The target is a protein-tyrosine-phosphatase from Idiomarina, or possibly one domain of it.

Target sequence: MFDKILIICTGNICRSPIAEQLLQQARPDKHISSAGIATDAAKLSGHDIDKTAREVAEATGVNLQSHSARQADRHLIADHDLVLVLEQKQKEILSQRYPEARGKIMLLGQWQAGGKDIADPYKKSKDFHQQVLGELEQATTLWAERL

Starting nanobody, numbered sequentially along the chain like the target: QVQLVESGGGLVQAGDSLRLSCAASGRFFSLYSMGWFRQALGKEREFVAVIRRIGDRTYYTDSVKGRFTISRDNAKNTVYLQMNSLKPEDTAVYYCARLDPGYLGPTPSPSDADYWGQGTQVTVSS

Predicted complex (target, then binder):
């Protein structure tokens, strides 16, 4: 049913690119992509995965490819069957901005306790990045089972 | 629901080898990290070895490093524990475990397990 999945966070450097690669590794039969809702405004376009986020993930054995942050737009969203966001606020923003896509926007954390936000670890401690990574691994595994 | 069934335990002499197997039910085996734990009589269940779903990275408790090897075969939904140079101190019930997706490594605790097997007894005589 769902073949092309787009994962969206704010900047596309900490959460969504790691979730993208985790879900892609779990479901090699799918097309998993990522983008940010405010990448251009944050001046992050073209940036690789955040250094701290990458260090934390790779210390656990996750192999991360290089990444180039990009802004989500209407065409990118239209090109995907499912859009997964990190926070309820992001779901609300994208639903208002792209009302035609409202029915395919869901939380990455959907399958935990009635839906769960996964907080932005940008500029936070290694311990907080580790907590967020665990939440990303849990969320992507639960989605992999359901896709 | 996941079922885990261990096999391969038995009575052996110090210095011998044994290979434990853990057959998992279900179609999602490859999405999960898997581990081996053991419980000696009168002691708490303790970590032995883990193999991660991502990169198949392995970790071991210090007392078994260099002697035990964990591996997996995703096509057969099976996890193995090759136990070489067995010592009387390795005597325990060995449990296969499927780890919670939120487990980050390197050393899981029993609370990181979602599902357990029934256990298989390994007894090493001197």
């Amino acid at each position: 049913m769902f073949d092309k999945i787009l994962i969206i966070c704010t900047g596309n450097i900490c959460r969504s690119p790691i979730a993208e690669q985790l879900l892609q590794q779990a479901r090699p039969d799918k097309h998993i992509s990522s983008a940010g809702i405010a990448t251009d405004a944050a001046k992050l376009s073209g940036h690789d995965i955040d250094k701290t986020a990458r260090e934390v993930a790779e210390a656990t054995g996750v192999n991360l490819q290089s990444h180039s942050a990009r802004q989500a737009d209407r065409h990118l969203i239209a090109d995907h069957d499912l859009v997964l966001v990190l926070e309820q606020k992001q779901k609300e923003i994208l639903s208002q901005r792209y009302p035609e896509a409202r029915g395919k926007i869901m939380l990455l954390g959907q399958w935990q306790a009635g839906g769960k936000d996964i907080a932005d670890p940008y500029k936070k401690s290694k311990d907080f990045h580790q907590q967020v990574l665990g939440e990303l691994e849990q969320a992507t595994t639960l989605w992999a089972e359901r896709l | 629901q996941v079922q885990l069934v261990e096999s391969g335990g038995g009575l052996v002499q110090a210095g011998d080898s044994l290979r434990l197997s853990c057959a998992a039910s279900g179609r999602f085996f490859s999405l999960y990290s898997m581990g081996w734990f053991r419980q000696a009589l009168g002691k708490e269940r303790e970590f032995v070895a883990v193999i991660r779903r991502i990169g198949d990275r392995t970790y071991y408790t210090d007392s078994v490093k260099g002697r035990f090897t964990i591996s997996r075969d995703n096509a057969k939904n099976t996890v193995y524990l090759q136990m070489n140079s067995l010592k009387p101190e390795d005597t325990a019930v060995y449990y296969c475990a499927r780890l919670d997706p939120g487990y980050l490594g390197p050393t899981p605790s029993p609370s990181d397990a979602d599902y357990w097997g029934q256990g298989t007894q390994v007894t090493v005589s001197s």

All structures and outcomes here are computational predictions, and none is measured in an assay.

With F28R in place, predicted binding falls relative to the starting design, which remains the reference. The binder's F28, in CDR1, lies against E145 on a target helix. Arginine might seem a natural partner for that glutamate, but the mutant has no reliably modelled pose, so the ring may offer packing that a flexible, charged chain cannot replace.

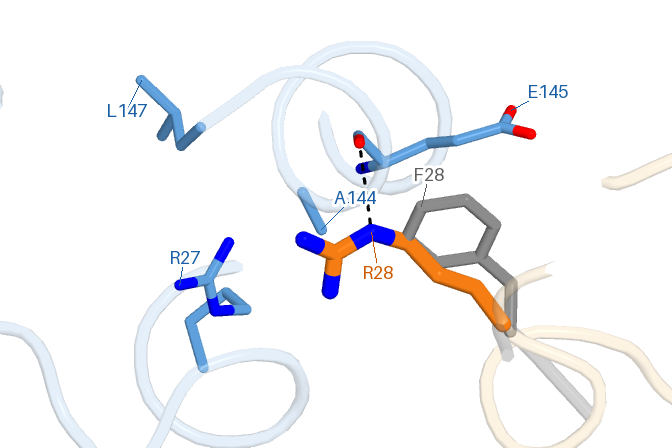
F28R near target R27, A144 and E145, with the old side chain gray, the new one orange and target residues blue. Throughout, dashed lines are the polar contacts of just the one model drawn; the text follows the consensus of the predictions, so the two can differ.

G102E/L104Y likely makes the binder much looser than the reference. In CDR3, G102 only grazes target G134 and Q138, while L104 rests on target Q130, L133 and G134. The mutant finds no convincing pose. Both mutations add bulk beside the same helix, so crowding is plausible, but either could be responsible.

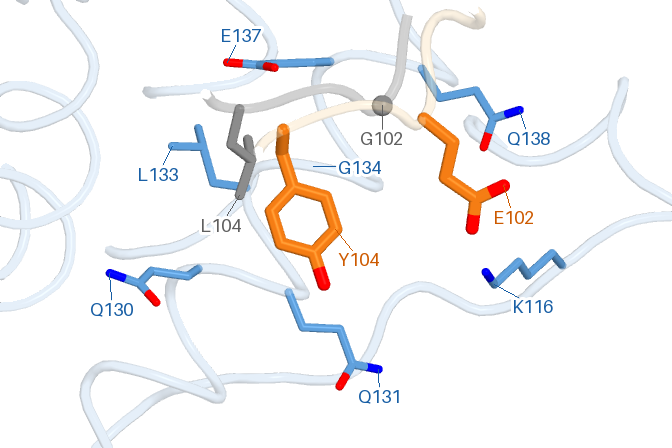
G102E/L104Y with target Q130, L133, G134, E137 and Q138.

The G55S mutant probably binds far more strongly, and it becomes the reference. In CDR2, glycine hardly reaches G61 in a target loop, whereas serine hydrogen-bonds to that residue's backbone. The binder's R57 also gains a hydrogen bond to target N63, its I54 moves from target V62 to Q25 and A26, and its L104 loses some packing. A small polar side chain seems to anchor CDR2 to the loop.

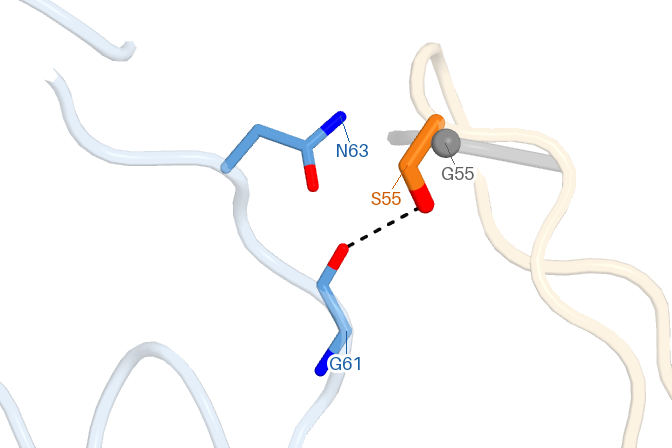
G55S with target G61 and N63.

R57L appears detrimental to predicted binding and is dropped. The binder's R57 lies against target G61 and hydrogen-bonds to N63. Leucine cannot form that bond and only brushes G61. The hydrogen bond from binder S55 also disappears, which suggests that the hold on this loop weakens as a whole.

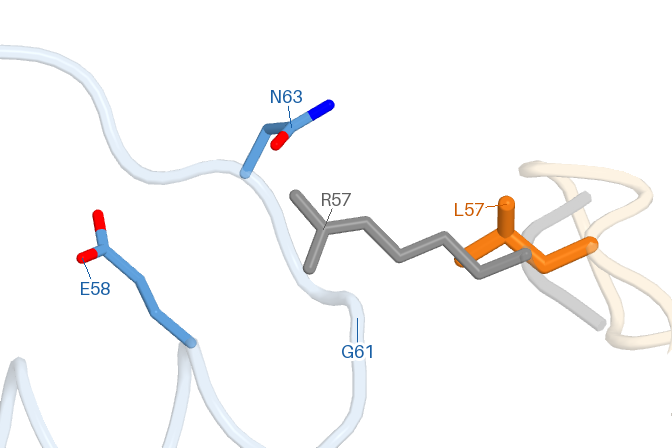
R57L with target E58, G61 and N63.

Set against the reference, R53W/R57L is predicted to bind better, and both mutations are carried forward. The binder's R53 forms a salt bridge with target E137 and a hydrogen bond to T141. Tryptophan gives these up but spreads over target Q25, A26 and E137, and still hydrogen-bonds to E137. Binder L57 now settles on target T60. Because R57L alone does worse, the gain probably comes from tryptophan, whose ring supplies both a broad surface and a hydrogen-bond donor.

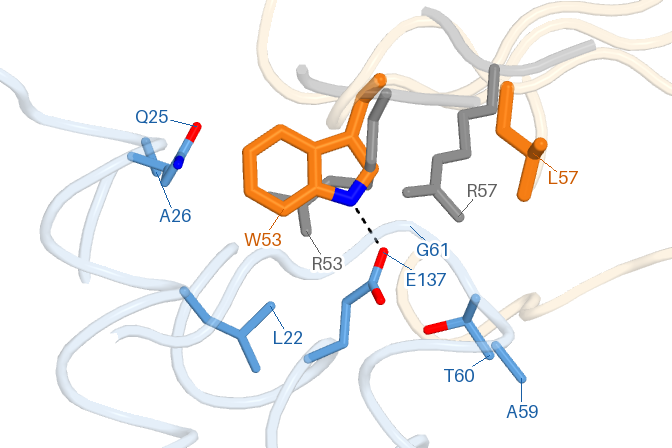
R53W/R57L with target Q25, A26, T60, G61 and E137.

With F28Y/Y32S in place, predicted binding falls sharply, and the reference stands. The binder's F28 and Y32 both meet target E145, the first by packing and the second by a hydrogen bond, and Y32 also covers target T141. No dependable pose emerges for the mutant. Serine is probably too short to do the work of tyrosine, although the added hydroxyl at position 28 may also matter.

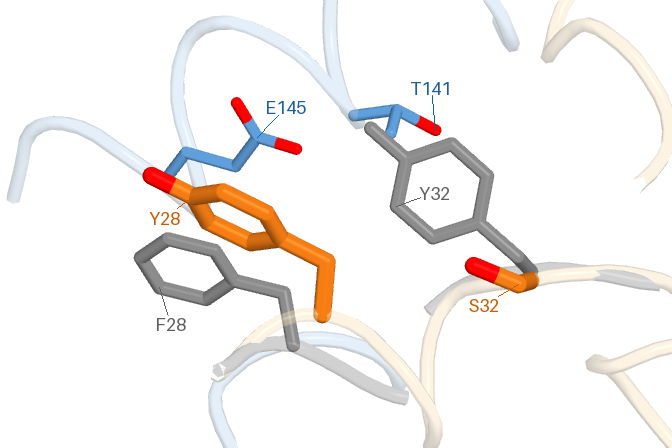
F28Y/Y32S, laid onto the reference pose, with target T141 and E145.

L31Y/P101L is expected to give a much looser binder and is set aside. The binder's L31 fits against two target alanines, A26 and A144, and its P101 lies on target Q138 and T141. The mutant cannot be placed with confidence. Tyrosine may be too large for the first site, or losing proline may relax CDR3, and the pair does not separate these explanations.

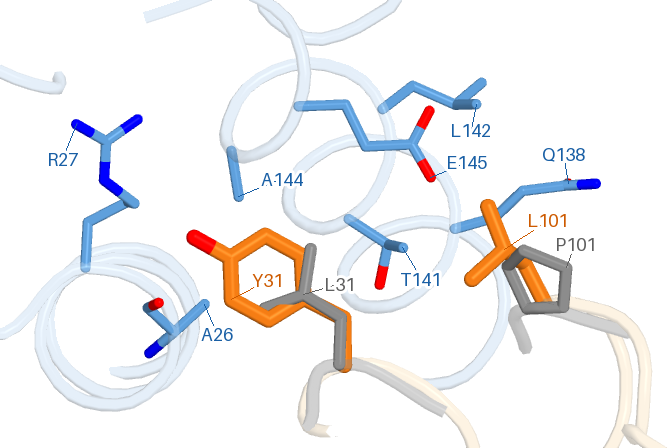
L31Y/P101L, laid onto the reference pose, with target A26, Q138, T141 and A144.

The F28R/S55G mutant probably binds far less strongly than the reference. Binder R28 keeps the contact with target E145 but also presses against target R27, bringing two positive charges together. That repulsion could also explain the result for F28R alone. Meanwhile, glycine at binder position 55 loses the serine's contact with target G61. Neither mutation is kept.

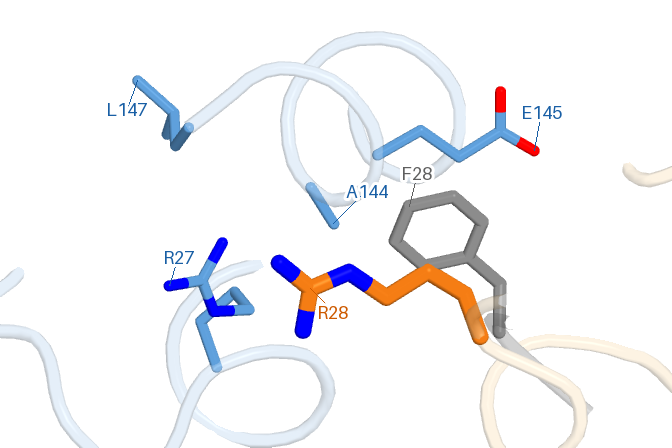
F28R with target R27, A144, E145 and L147.

F28E/R52F appears severely detrimental to predicted binding and is discarded. In CDR2, the binder's R52 hydrogen-bonds to the backbone of target T60 and forms a salt bridge with E137, and phenylalanine can do neither. Glutamate at binder position 28 would put a negative charge beside target E145. The mutant's pose is uncertain, so both explanations remain inferences.

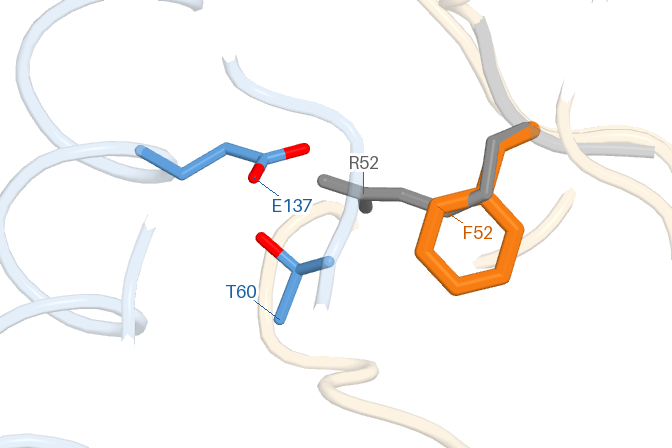
R52F, laid onto the reference pose, with target T60 and E137.

When D100S/Y103F is compared with the reference, its predicted binding is superior, and it becomes the new reference. Neither aspartate nor serine at binder position 100 holds a steady contact with the target, and either ring at position 103 only skims target E137. The contacts do not explain the gain. Removing a charge and a hydroxyl might alter the shape or solvation of CDR3, but neither mutation can be credited alone.

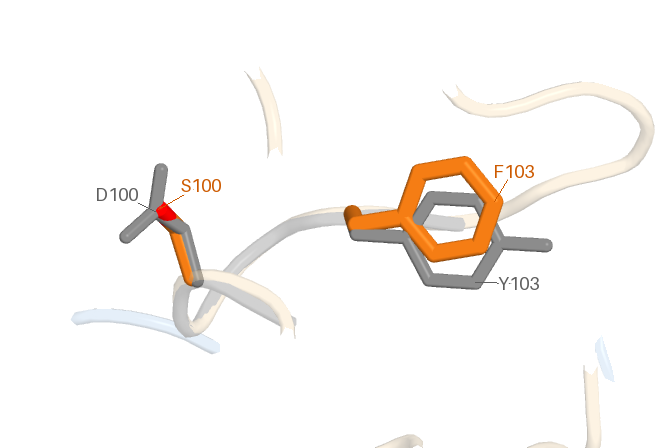
D100S/Y103F, with no target residue close enough to be drawn.

With R52K/P101G in place, computed binding drops steeply, so the reference is unchanged. Lysine keeps the binder's hydrogen bond to the backbone of target T60 but loses the salt bridge to E137. Glycine at binder position 101 gives up proline's packing on target Q138 and T141, leaving a faint touch on Q138. Positive charge alone seems insufficient to span T60 and E137, though the missing proline may share the cost.

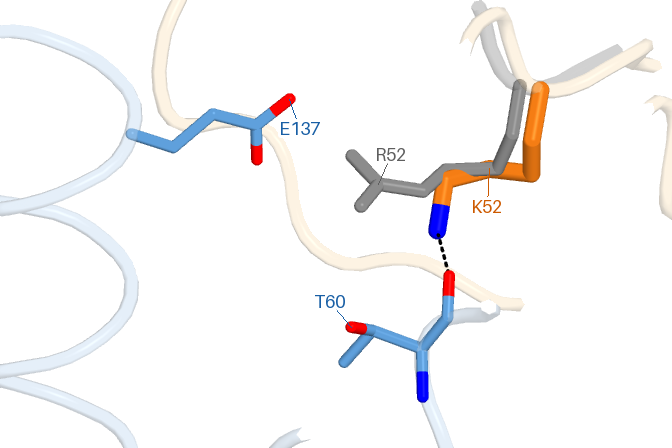
R52K with target T60 and E137.

I54Q likely makes the binder far looser and is not adopted. The binder's I54 nestles against target Q25 and V62. Glutamine instead hydrogen-bonds to target E137, while binder W53 loses its packing on target L22 and E137, and binder L57 leaves target T60. One new hydrogen bond apparently cannot replace a branched hydrophobic side chain that helps seat its neighbors.

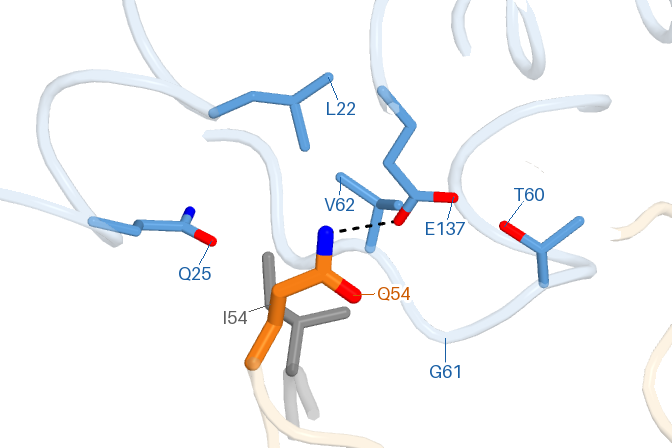
I54Q with target L22, Q25, T60, V62 and E137.

The L31F/R52P mutant probably binds much less strongly than the reference, and it docks in a different pose. Binder F31 leaves the leucine's site at target A26 and A144 for target F2, M106, W111, W143, R146 and L147. Proline at binder position 52 makes no lasting contact, forfeiting both polar links of the arginine. The new packing looks extensive, but it accompanies the loss of the original arrangement, and the mutant is dropped.

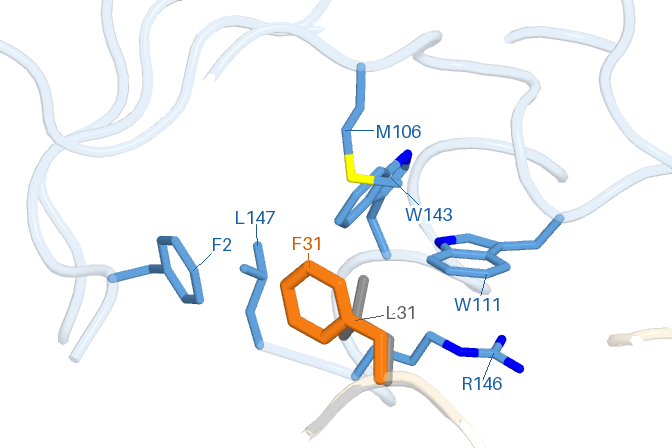
L31F, with the old binder laid onto the new pose, beside target F2, M106, W111, W143, R146 and L147.

R52H appears highly detrimental to predicted binding, leaving the reference in place. This single mutation removes the binder arginine that links target T60 and E137, and no trustworthy pose remains. Histidine is shorter and mostly uncharged at neutral pH. Arginine's reach and its several hydrogen-bond donors are probably needed together, which also fits the mutants carrying phenylalanine, lysine or proline here.

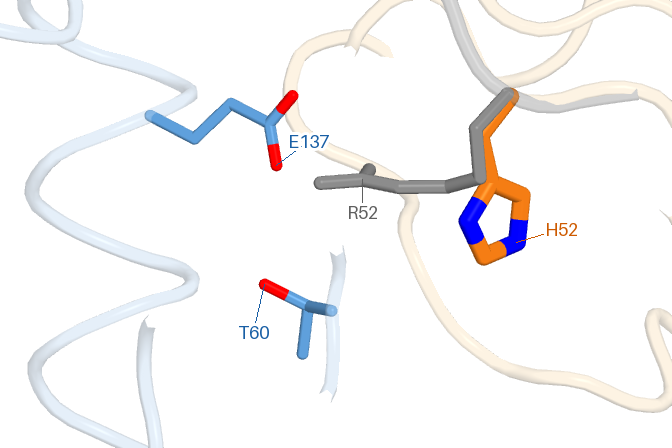
R52H, laid onto the reference pose, with target T60 and E137.

Measured against the reference in prediction, W53R/S55G shows far inferior binding and is rejected. It restores two starting residues. Binder R53 regains its salt bridge to target E137 but lacks tryptophan's packing on L22, Q25 and A26. Binder G55 loses the hydrogen bond to target G61, and binder I54 comes away from target Q25. The salt bridge seems a poor exchange for these combined losses.

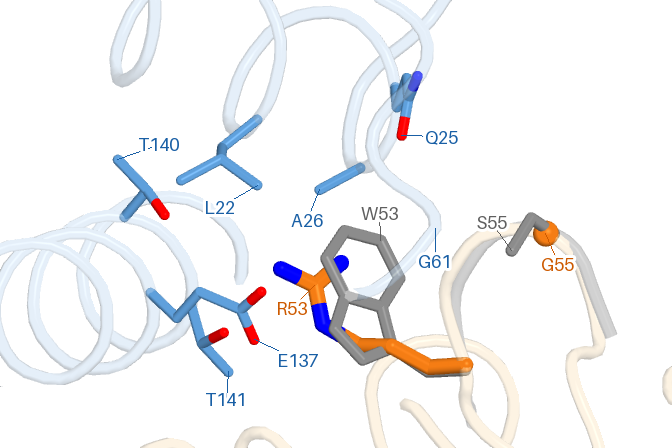
W53R/S55G with target L22, Q25, A26, G61 and E137.

With L31F/Y32F in place, predicted binding falls a long way below the reference, and the pose becomes unreliable. Phenylalanine at binder position 31 may crowd target A26 and A144. At position 32, it lacks the hydroxyl with which tyrosine can hydrogen-bond to target E145. Either could account for the result, and neither is kept.

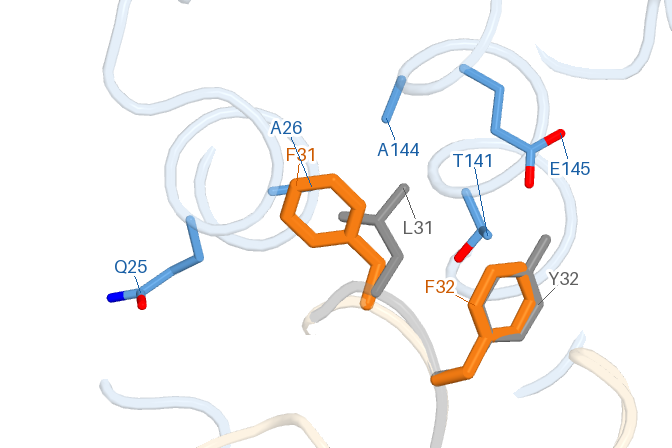
L31F/Y32F, laid onto the reference pose, with target A26, T141, A144 and E145.

The best design overall carries R53W/G55S/R57L/D100S/Y103F. It has a confidently modelled interface and is predicted to bind far better than the starting nanobody.

Final sequence: QVQLVESGGGLVQAGDSLRLSCAASGRFFSLYSMGWFRQALGKEREFVAVIRWISDLTYYTDSVKGRFTISRDNAKNTVYLQMNSLKPEDTAVYYCARLSPGFLGPTPSPSDADYWGQGTQVTVSS

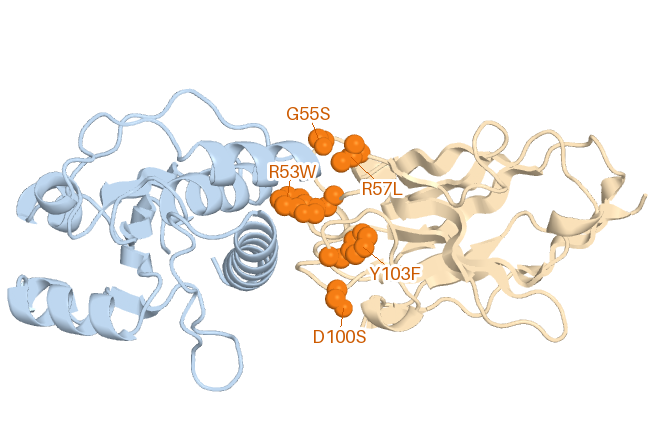
The final complex, with the target pale blue, the binder pale orange and side chains that differ from the start as orange spheres.

The predictions favor a binder whose CDR2 joins the target's helices to its G61 loop. This calls for arginine at binder position 52 to span target T60 and E137, tryptophan at 53 to cover L22, Q25 and A26 while bonding to E137, hydrophobic isoleucine at 54 against Q25 and V62, and a small serine at 55 for the G61 backbone. Leucine at 57 is favored only in the company of W53.

On the flanks, the predictions favor keeping the binder's F28 and Y32 at target E145, L31 at the two alanines, and the compact P101 and L104 along the helix running from Q130 to T141. Apart from F28, these are tested only in paired mutations, as are the favored S100 and F103. The changes to avoid are charge at binder position 28, replacement of R52, a polar side chain at 54 and, more tentatively, extra bulk at 31, 102 or 104.